# Designing a minibinder against a gamma carbonic anhydrase family protein

The target was a gamma carbonic anhydrase family protein from Chloroflexota.

Target sequence: MIRSLKGSTPIVHSSAYVSEAAYLIGEVEIGENSSIWPGAVLRGDTGKIVVGKNTNIQDNSVVHADNGAHIGDGVTLGHGVVCHARSVGANSLLGNGCTVNDGAEIGEGSIIASGAVVLEEVKIPPGSLVVGIPAKVLGPTTARHREMIQSTGEHYVQRGREYKAEGLE

Starting binder: QYEPSIDEEAPLLVALDEFLEEVMDPEDQEYRESVIQNPNFTEEDQEELYQWLEDNGYLDEFLERIKGDPTLMAVFLALFRQ

This is the structural model for those sequences.
Amino acid sequence: MIRSLKGSTPIVHSSAYVSEAAYLIGEVEIGENSSIWPGAVLRGDTGKIVVGKNTNIQDNSVVHADNGAHIGDGVTLGHGVVCHARSVGANSLLGNGCTVNDGAEIGEGSIIASGAVVLEEVKIPPGSLVVGIPAKVLGPTTARHREMIQSTGEHYVQRGREYKAEGLE
Amino acid sequence: QYEPSIDEEAPLLVALDEFLEEVMDPEDQEYRESVIQNPNFTEEDQEELYQWLEDNGYLDEFLERIKGDPTLMAVFLALFRQ
Repeated sequence: MIRSLKGSTPIVHSSAYVSEAAYLIGEVEIGENSSIWPGAVLRGDTGKIVVGKNTNIQDNSVVHADNGAHIGDGVTLGHGVVCHARSVGANSLLGNGCTVNDGAEIGEGSIIASGAVVLEEVKIPPGSLVVGIPAKVLGPTTARHREMIQSTGEHYVQRGREYKAEGLE
Repeated sequence: QYEPSIDEEAPLLVALDEFLEEVMDPEDQEYRESVIQNPNFTEEDQEELYQWLEDNGYLDEFLERIKGDPTLMAVFLALFRQ
């Protein structure tokens, strides 16, 4: 479902997959090969939401931030993520059910573990492995972590193409 | 070789973090935190930190704590005992 608000209509790149059960409102841009899965909500009413290329926003996740949001390239938001981040750097992964509160900034190449809660305005350095409530940096992401992020992203690019071919948008 | 998912890894890492906060001497905790908080920390720095934890017996002590949990044990062995 793609809906306008006050003259702003979401702009979705032709190669992107947006589920018919997703809900995009207002100032939203979705880049090349990105995918937005069933039940996801991107609400661009208090600032522009920009989603880069090769990014997947999985089932029932929410993107909404008071001053807009920039989600980089190759990012994964797992299932049921609540994302109020100001920015999520390229090649990062937000694990299932995590919460990133308003104004937080996630450095590129970072992992927010499942169920973690990143507090408001927290700045996570690039390449950080982050866990817990409240979220805490345990150390850097590894080559194995970066390979898993890349593999997950490539999987969802391919899955998005399959869903488009089946007419599931 | 078993390669844990991020969802399987996270409970172990939380348990490890909680263990280290509980049992590490204050001076050792300051060292660990200085490495983690370094804005330029690298994969090599992480390897050095984990080797330091192992050399000082912290990882072995943690293993003794979790050995009754086969799921945490499997993930620990996959990540630290390759």

All structures, and whether each change strengthened or weakened binding, were predicted by computation and never checked by measurement.

## The binder's framework and the edge of the interface

Round 1 made the replacement Leu59Phe in binder helix 4. It was superior by the score and became the running best. Neither side chain kept a steady contact with the target, so the larger ring may have acted through packing within the binder.

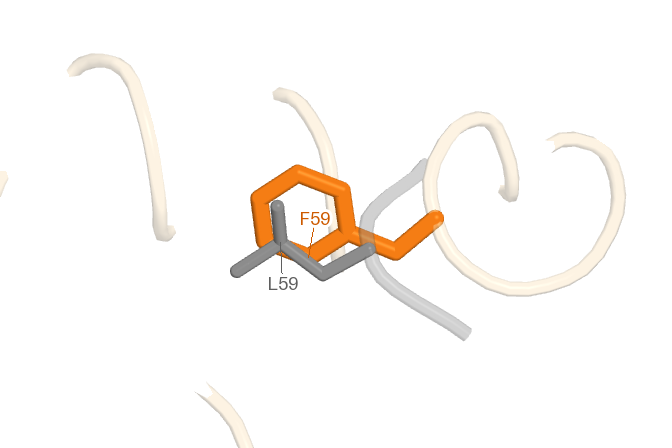
Leu59Phe, with the old side chain gray and the new one orange; target residues, blue in other close-ups, are too distant to appear. The close-ups each come from a single predicted structure, whose polar contacts are dashed; the description keeps to bonds found in a majority of the models.

Round 2 tried Pro39Trp in a binder loop, which was expected to hurt greatly and was dropped. The proline had only grazed target Pro125, and the variant could not be placed reliably on the target. The loop may have needed proline's rigidity or lacked room for an indole.

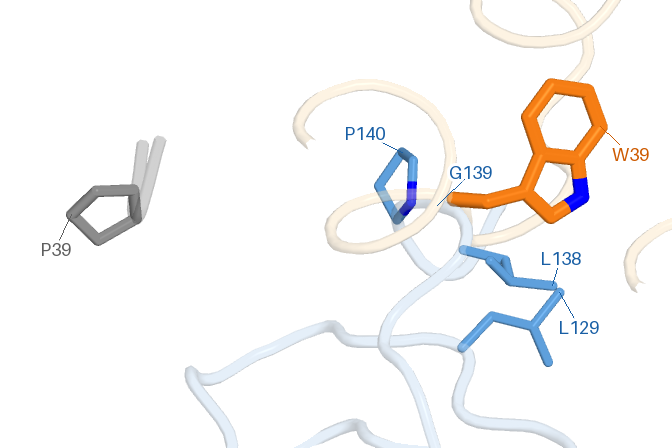
Pro39Trp overlaid on the earlier pose, beside target Leu129, Leu138, Gly139 and Pro140.

## The start of helix 1 and the helix 3 region

In round 3, Ala10Trp made the modelled interface deteriorate and was not kept. In helix 1, the alanine had lightly touched target Ala113 and Val131, whereas tryptophan rested against both, plus Ile111 and Leu129. More contact was no advantage, perhaps because the bulky ring disturbed the seating of the helix.

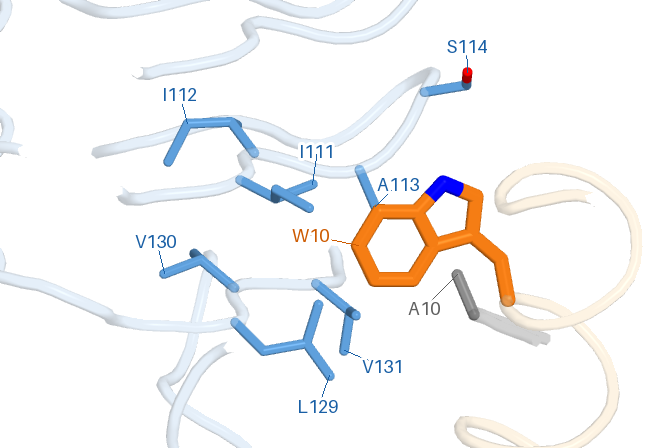
Ala10Trp among target Ile111, Ala113, Leu129 and Val131.

Round 4 introduced Asp7Tyr/Thr42Tyr, which was far inferior by the score and was discarded. Binder Asp7 in helix 1 had hydrogen-bonded to target Ser114, while loop residue Thr42 had brushed target Pro140. With large rings replacing both small polar groups, no dependable binding mode emerged. Neither replacement was tested alone.

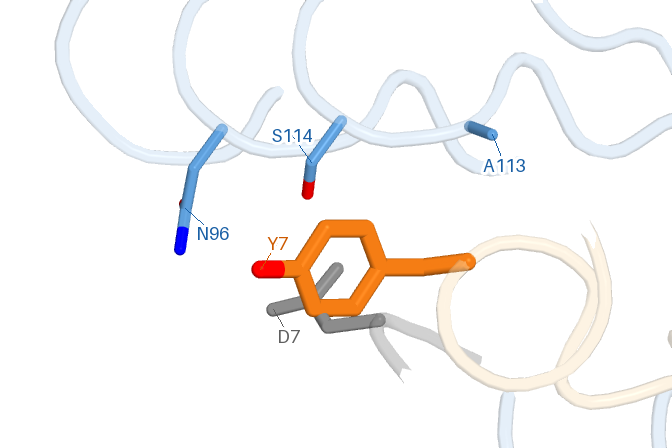
Asp7Tyr overlaid on the earlier pose, near target Asn96, Ala113 and Ser114.

Round 5 combined Glu9Gly/Gln46Leu; the modelled interface deteriorated sharply, and the running best stood. Binder Glu9 in helix 1 had formed a salt bridge with target Arg144 and a hydrogen bond with His145. Binder Gln46 in helix 3 had hydrogen-bonded to the backbone of target Leu138 and lain against Pro140. Neither new residue could supply those side-chain bonds, and the binder's placement became uncertain.

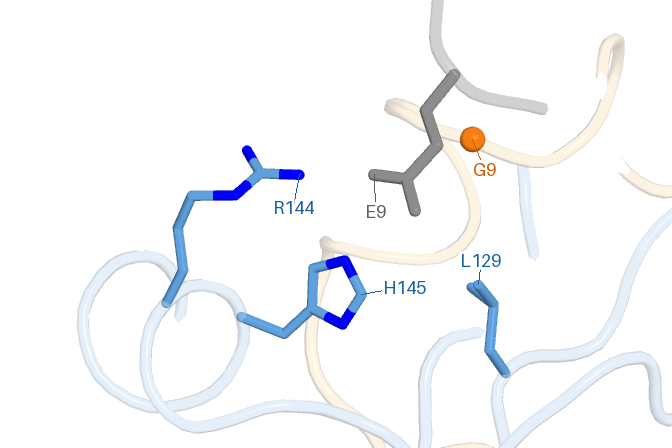
Glu9Gly overlaid on the earlier pose, near target Leu129, Arg144 and His145.

Round 6 tested Glu9Asp, which was expected to hurt severely and was rejected. The charge was preserved, yet no trustworthy complex was predicted. Aspartate is one methylene shorter, suggesting that this position needed glutamate's reach to engage target Arg144 and His145.

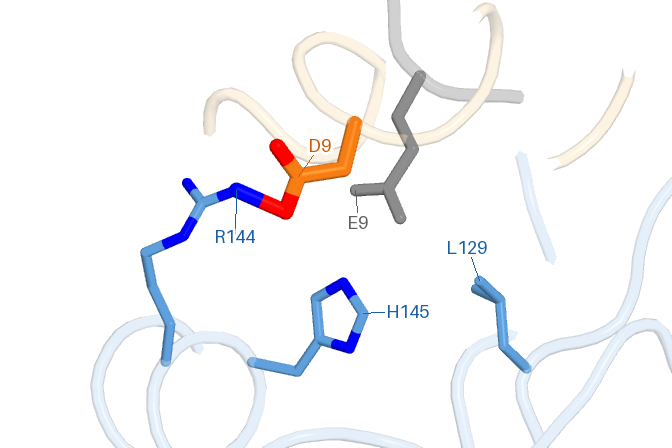
Glu9Asp beside target Leu129, Arg144 and His145.

Round 7 took Gln46Leu alone, which was inferior by the score and was set aside. Leucine still lay against target Pro140 but lost the hydrogen bond to the Leu138 backbone, apparently without enough new packing to compensate. Binder Ile6 also traded target His145 for Leu93. The milder decline suggested that Glu9Gly had contributed to the larger one in round 5.

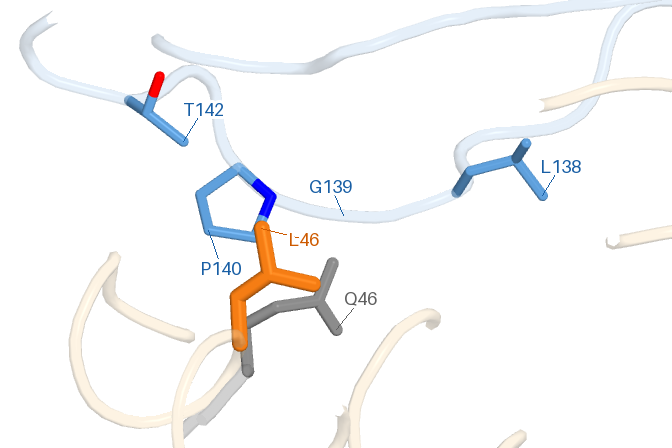
Gln46Leu beside target Leu138, Gly139, Pro140 and Thr142.

In round 8, Phe41Leu left the score about level and was not adopted. Either side chain in this binder loop covered target Gly139 and Pro140, so an aromatic ring seemed unnecessary. Elsewhere, binder Asp17 and Pro39 gained packing against target Lys136 and Pro125, respectively, while binder Arg32 brought a like charge near that lysine.

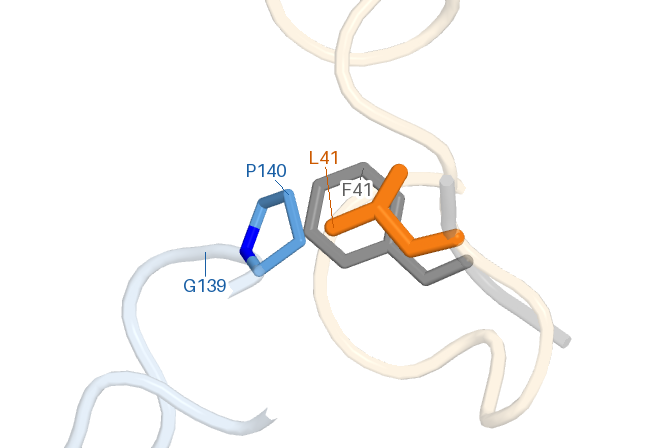
Phe41Leu beside target Gly139 and Pro140.

Round 9 made the helix 3 replacement Glu43Thr, which was expected to hurt and was not retained. Glutamate had lain against target Thr142, hydrogen-bonded to the Ala143 backbone and formed a salt bridge with Arg146. The short, neutral threonine merely skimmed target Pro140, Thr141 and Thr142, so the lost polar contacts probably mattered. Binder Ile6 also lost contact with target His145.

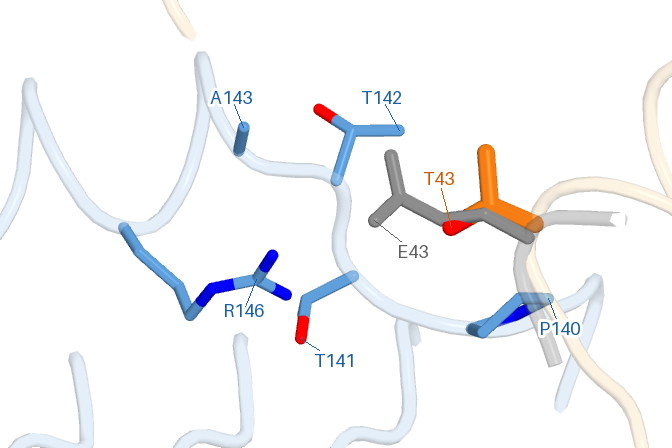
Glu43Thr near target Pro140, Thr142, Ala143 and Arg146.

## Around the target's strands

Round 10 introduced Met24Leu/Val35Ala, and the modelled interface improved, so both joined Phe59 in the running best. Neither binder position, in a loop and helix 2 respectively, touched the target steadily before or after. Binder Ala10 gained packing against target Val131, while binder Phe41 lost target Gly139. A subtle repositioning was plausible, but neither replacement could be credited separately.

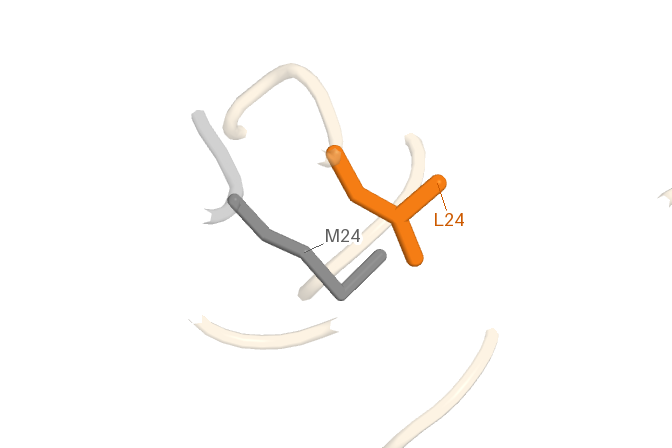
Met24Leu, with no target residue near enough to draw.

Round 11 tried Leu13Phe in helix 1, which was far inferior by the score and was dropped. Leucine had lightly touched target Leu129 and Leu138, whereas phenylalanine pressed against Leu129 alone. The rigid ring may have fitted poorly between them, although the contacts hardly explained so large a loss.

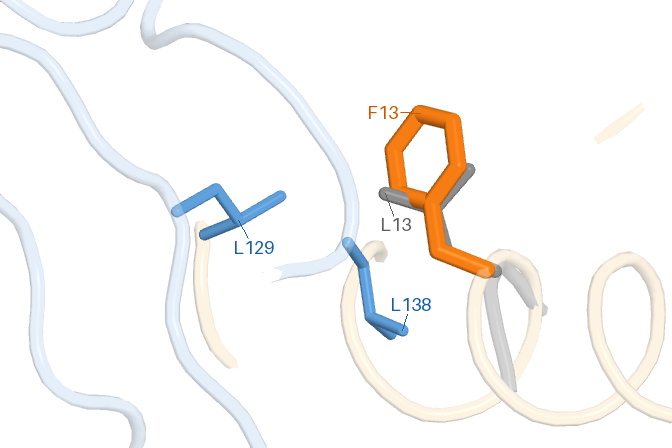
Leu13Phe beside target Leu129 and Leu138.

In round 12, Glu43Ile was expected to hurt greatly and was rejected. The variant had no reliable placement, and isoleucine could reproduce neither the salt bridge to target Arg146 nor the hydrogen bond to Ala143. Together with threonine, this suggested a preference for a long acidic side chain over β-branched ones, which also suit helices less well.

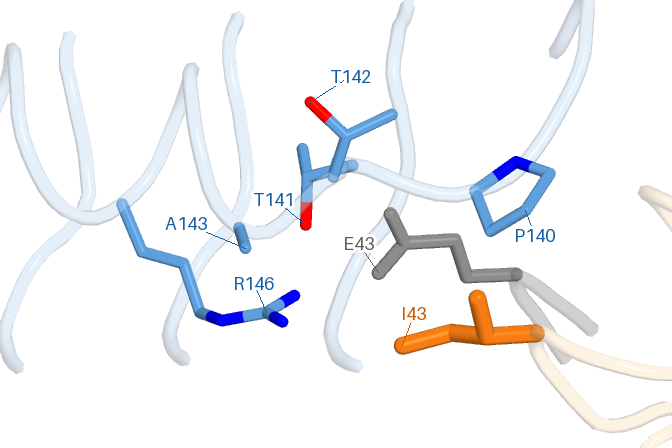
Glu43Ile overlaid on the earlier pose, near target Thr142, Ala143 and Arg146.

Round 13 tested Gln46Trp, which was expected to help and entered the running best. By then, glutamine was contacting only target Pro140, without its earlier hydrogen bond. Tryptophan spread across target Val137, Leu138, Gly139 and Pro140, its broad face probably covering this strand as leucine had not.

Binder Leu13 also settled against target Leu129 and Leu138, and binder Glu3 against target Arg144. In exchange, binder Phe41 lost target Pro140, and binder Glu43 lost its contacts with target Thr142 and Ala143.

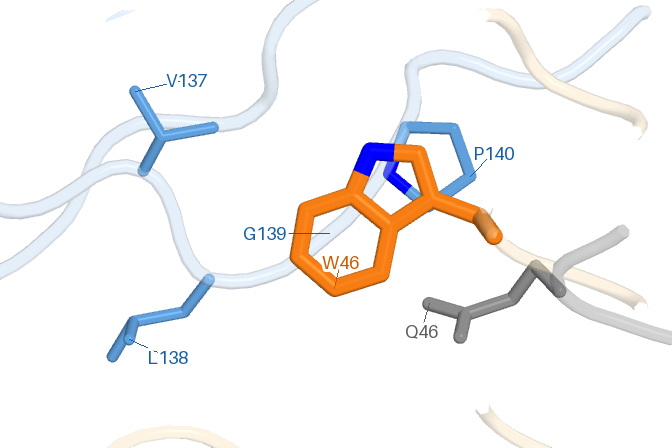
Gln46Trp alongside target Val137, Leu138, Gly139 and Pro140.

## Outlying positions and the contact with target Lys136

With Thr71Glu in round 14, the modelled interface deteriorated severely, and the running best was unchanged. The threonine, in binder helix 5, had no steady target contact, yet the variant could not be positioned with confidence. The contacts offered no explanation.

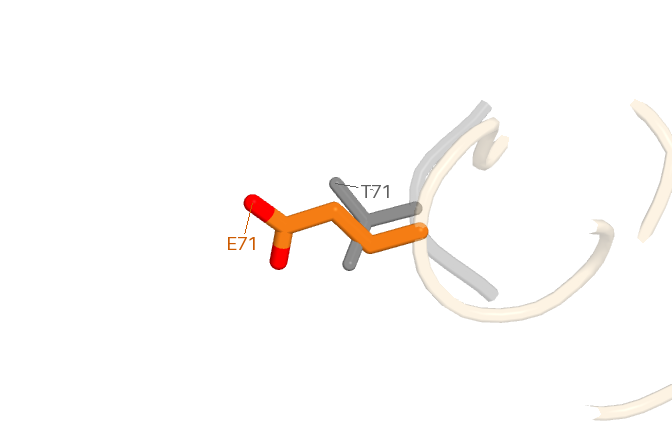
Thr71Glu overlaid on the earlier pose, with no target residue close enough to show.

Round 15 placed Asp25Pro in a binder loop; it was far inferior by the score and was discarded. Aspartate had made no lasting contact with the target, but the variant's binding mode was uncertain. Proline restricts the backbone and may have distorted the connection between helices 1 and 2.

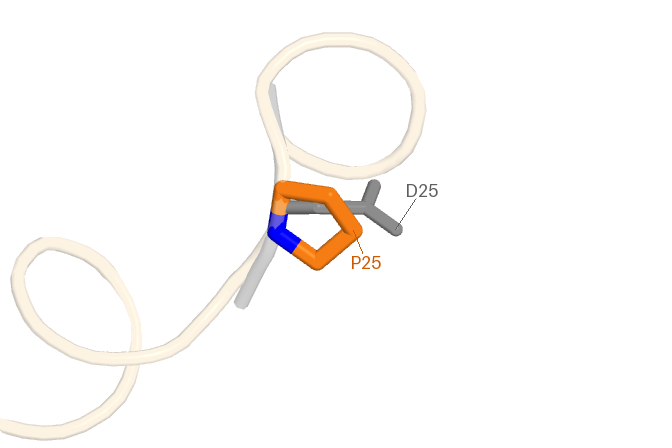
Asp25Pro overlaid on the earlier pose, with no target residue in range.

Round 16 combined Asp17His/Asp25Pro, which was expected to hurt greatly and was not kept. Binder Asp17 in helix 1 had formed a salt bridge with target Lys136 and rested against Leu138; histidine kept only the Leu138 contact. Binder Pro25 made no steady target contact, but round 15 suggested that it could account for much of the decline.

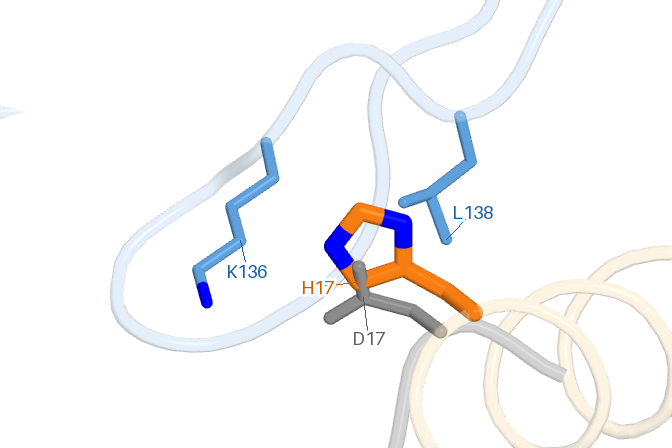
Asp17His beside target Lys136 and Leu138.

Round 17 paired Asp17His/Gln29Leu, which was inferior by the score and was set aside. Histidine touched target Lys136 and Leu138 but, being mostly neutral, formed no salt bridge. Binder position 29 in helix 2 had no steady target contact in either form. The lost charge pair was a plausible cost in both rounds, though Asp17His was never isolated.

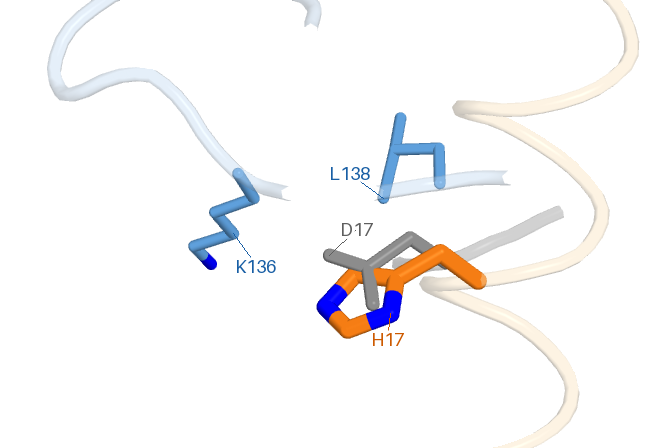
Asp17His with target Lys136 and Leu138.

## The interface as a whole

The overall best design carried Met24Leu/Val35Ala/Gln46Trp/Leu59Phe. It was far superior to the start by the score, and its interface was predicted with confidence.

Final binder: QYEPSIDEEAPLLVALDEFLEEVLDPEDQEYRESAIQNPNFTEEDWEELYQWLEDNGYFDEFLERIKGDPTLMAVFLALFRQ

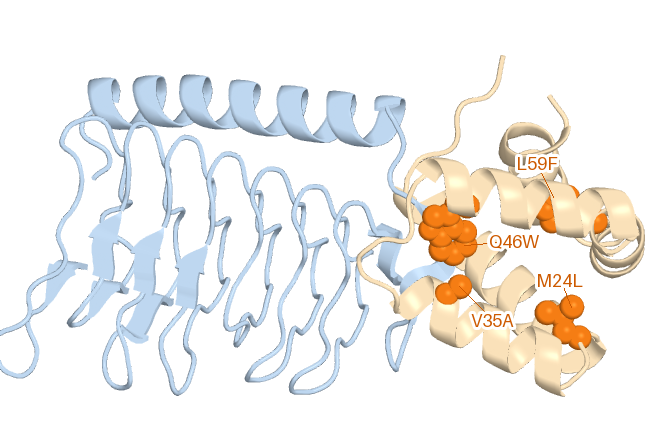
The final complex, with the target pale blue, the binder pale orange and the side chains that differ from the start as orange spheres.

The predictions favored a binder with acidic side chains facing the target's basic ones: Glu9 with target Arg144, Asp17 and Glu21 with target Lys136, and Glu43 with target Arg146. Length appeared to matter as well as charge at position 9. Binder Asp7 added a hydrogen bond to target Ser114.

The favored nonpolar contacts were modest in size along helix 1: binder Ala10 against target Val131, and binder Leu13 against target Leu129 and Leu138. Binder Ile6, Val14, Ile36 and Tyr50 added packing but, like Glu21, were never varied. Position 46 was best served by a broad aromatic ring over the target strand from Val137 to Pro140. Away from the target, the predictions favored binder Phe59 and the Leu24/Ala35 pair.

They disfavored large rings at binder positions 10, 13 and 39, tyrosines at 7 and 42 together, leucine at 46, and shortening or neutralizing the tested salt-bridging acids. Proline at 25 and glutamate at 71 were also predicted to be costly, although both positions lay outside the interface.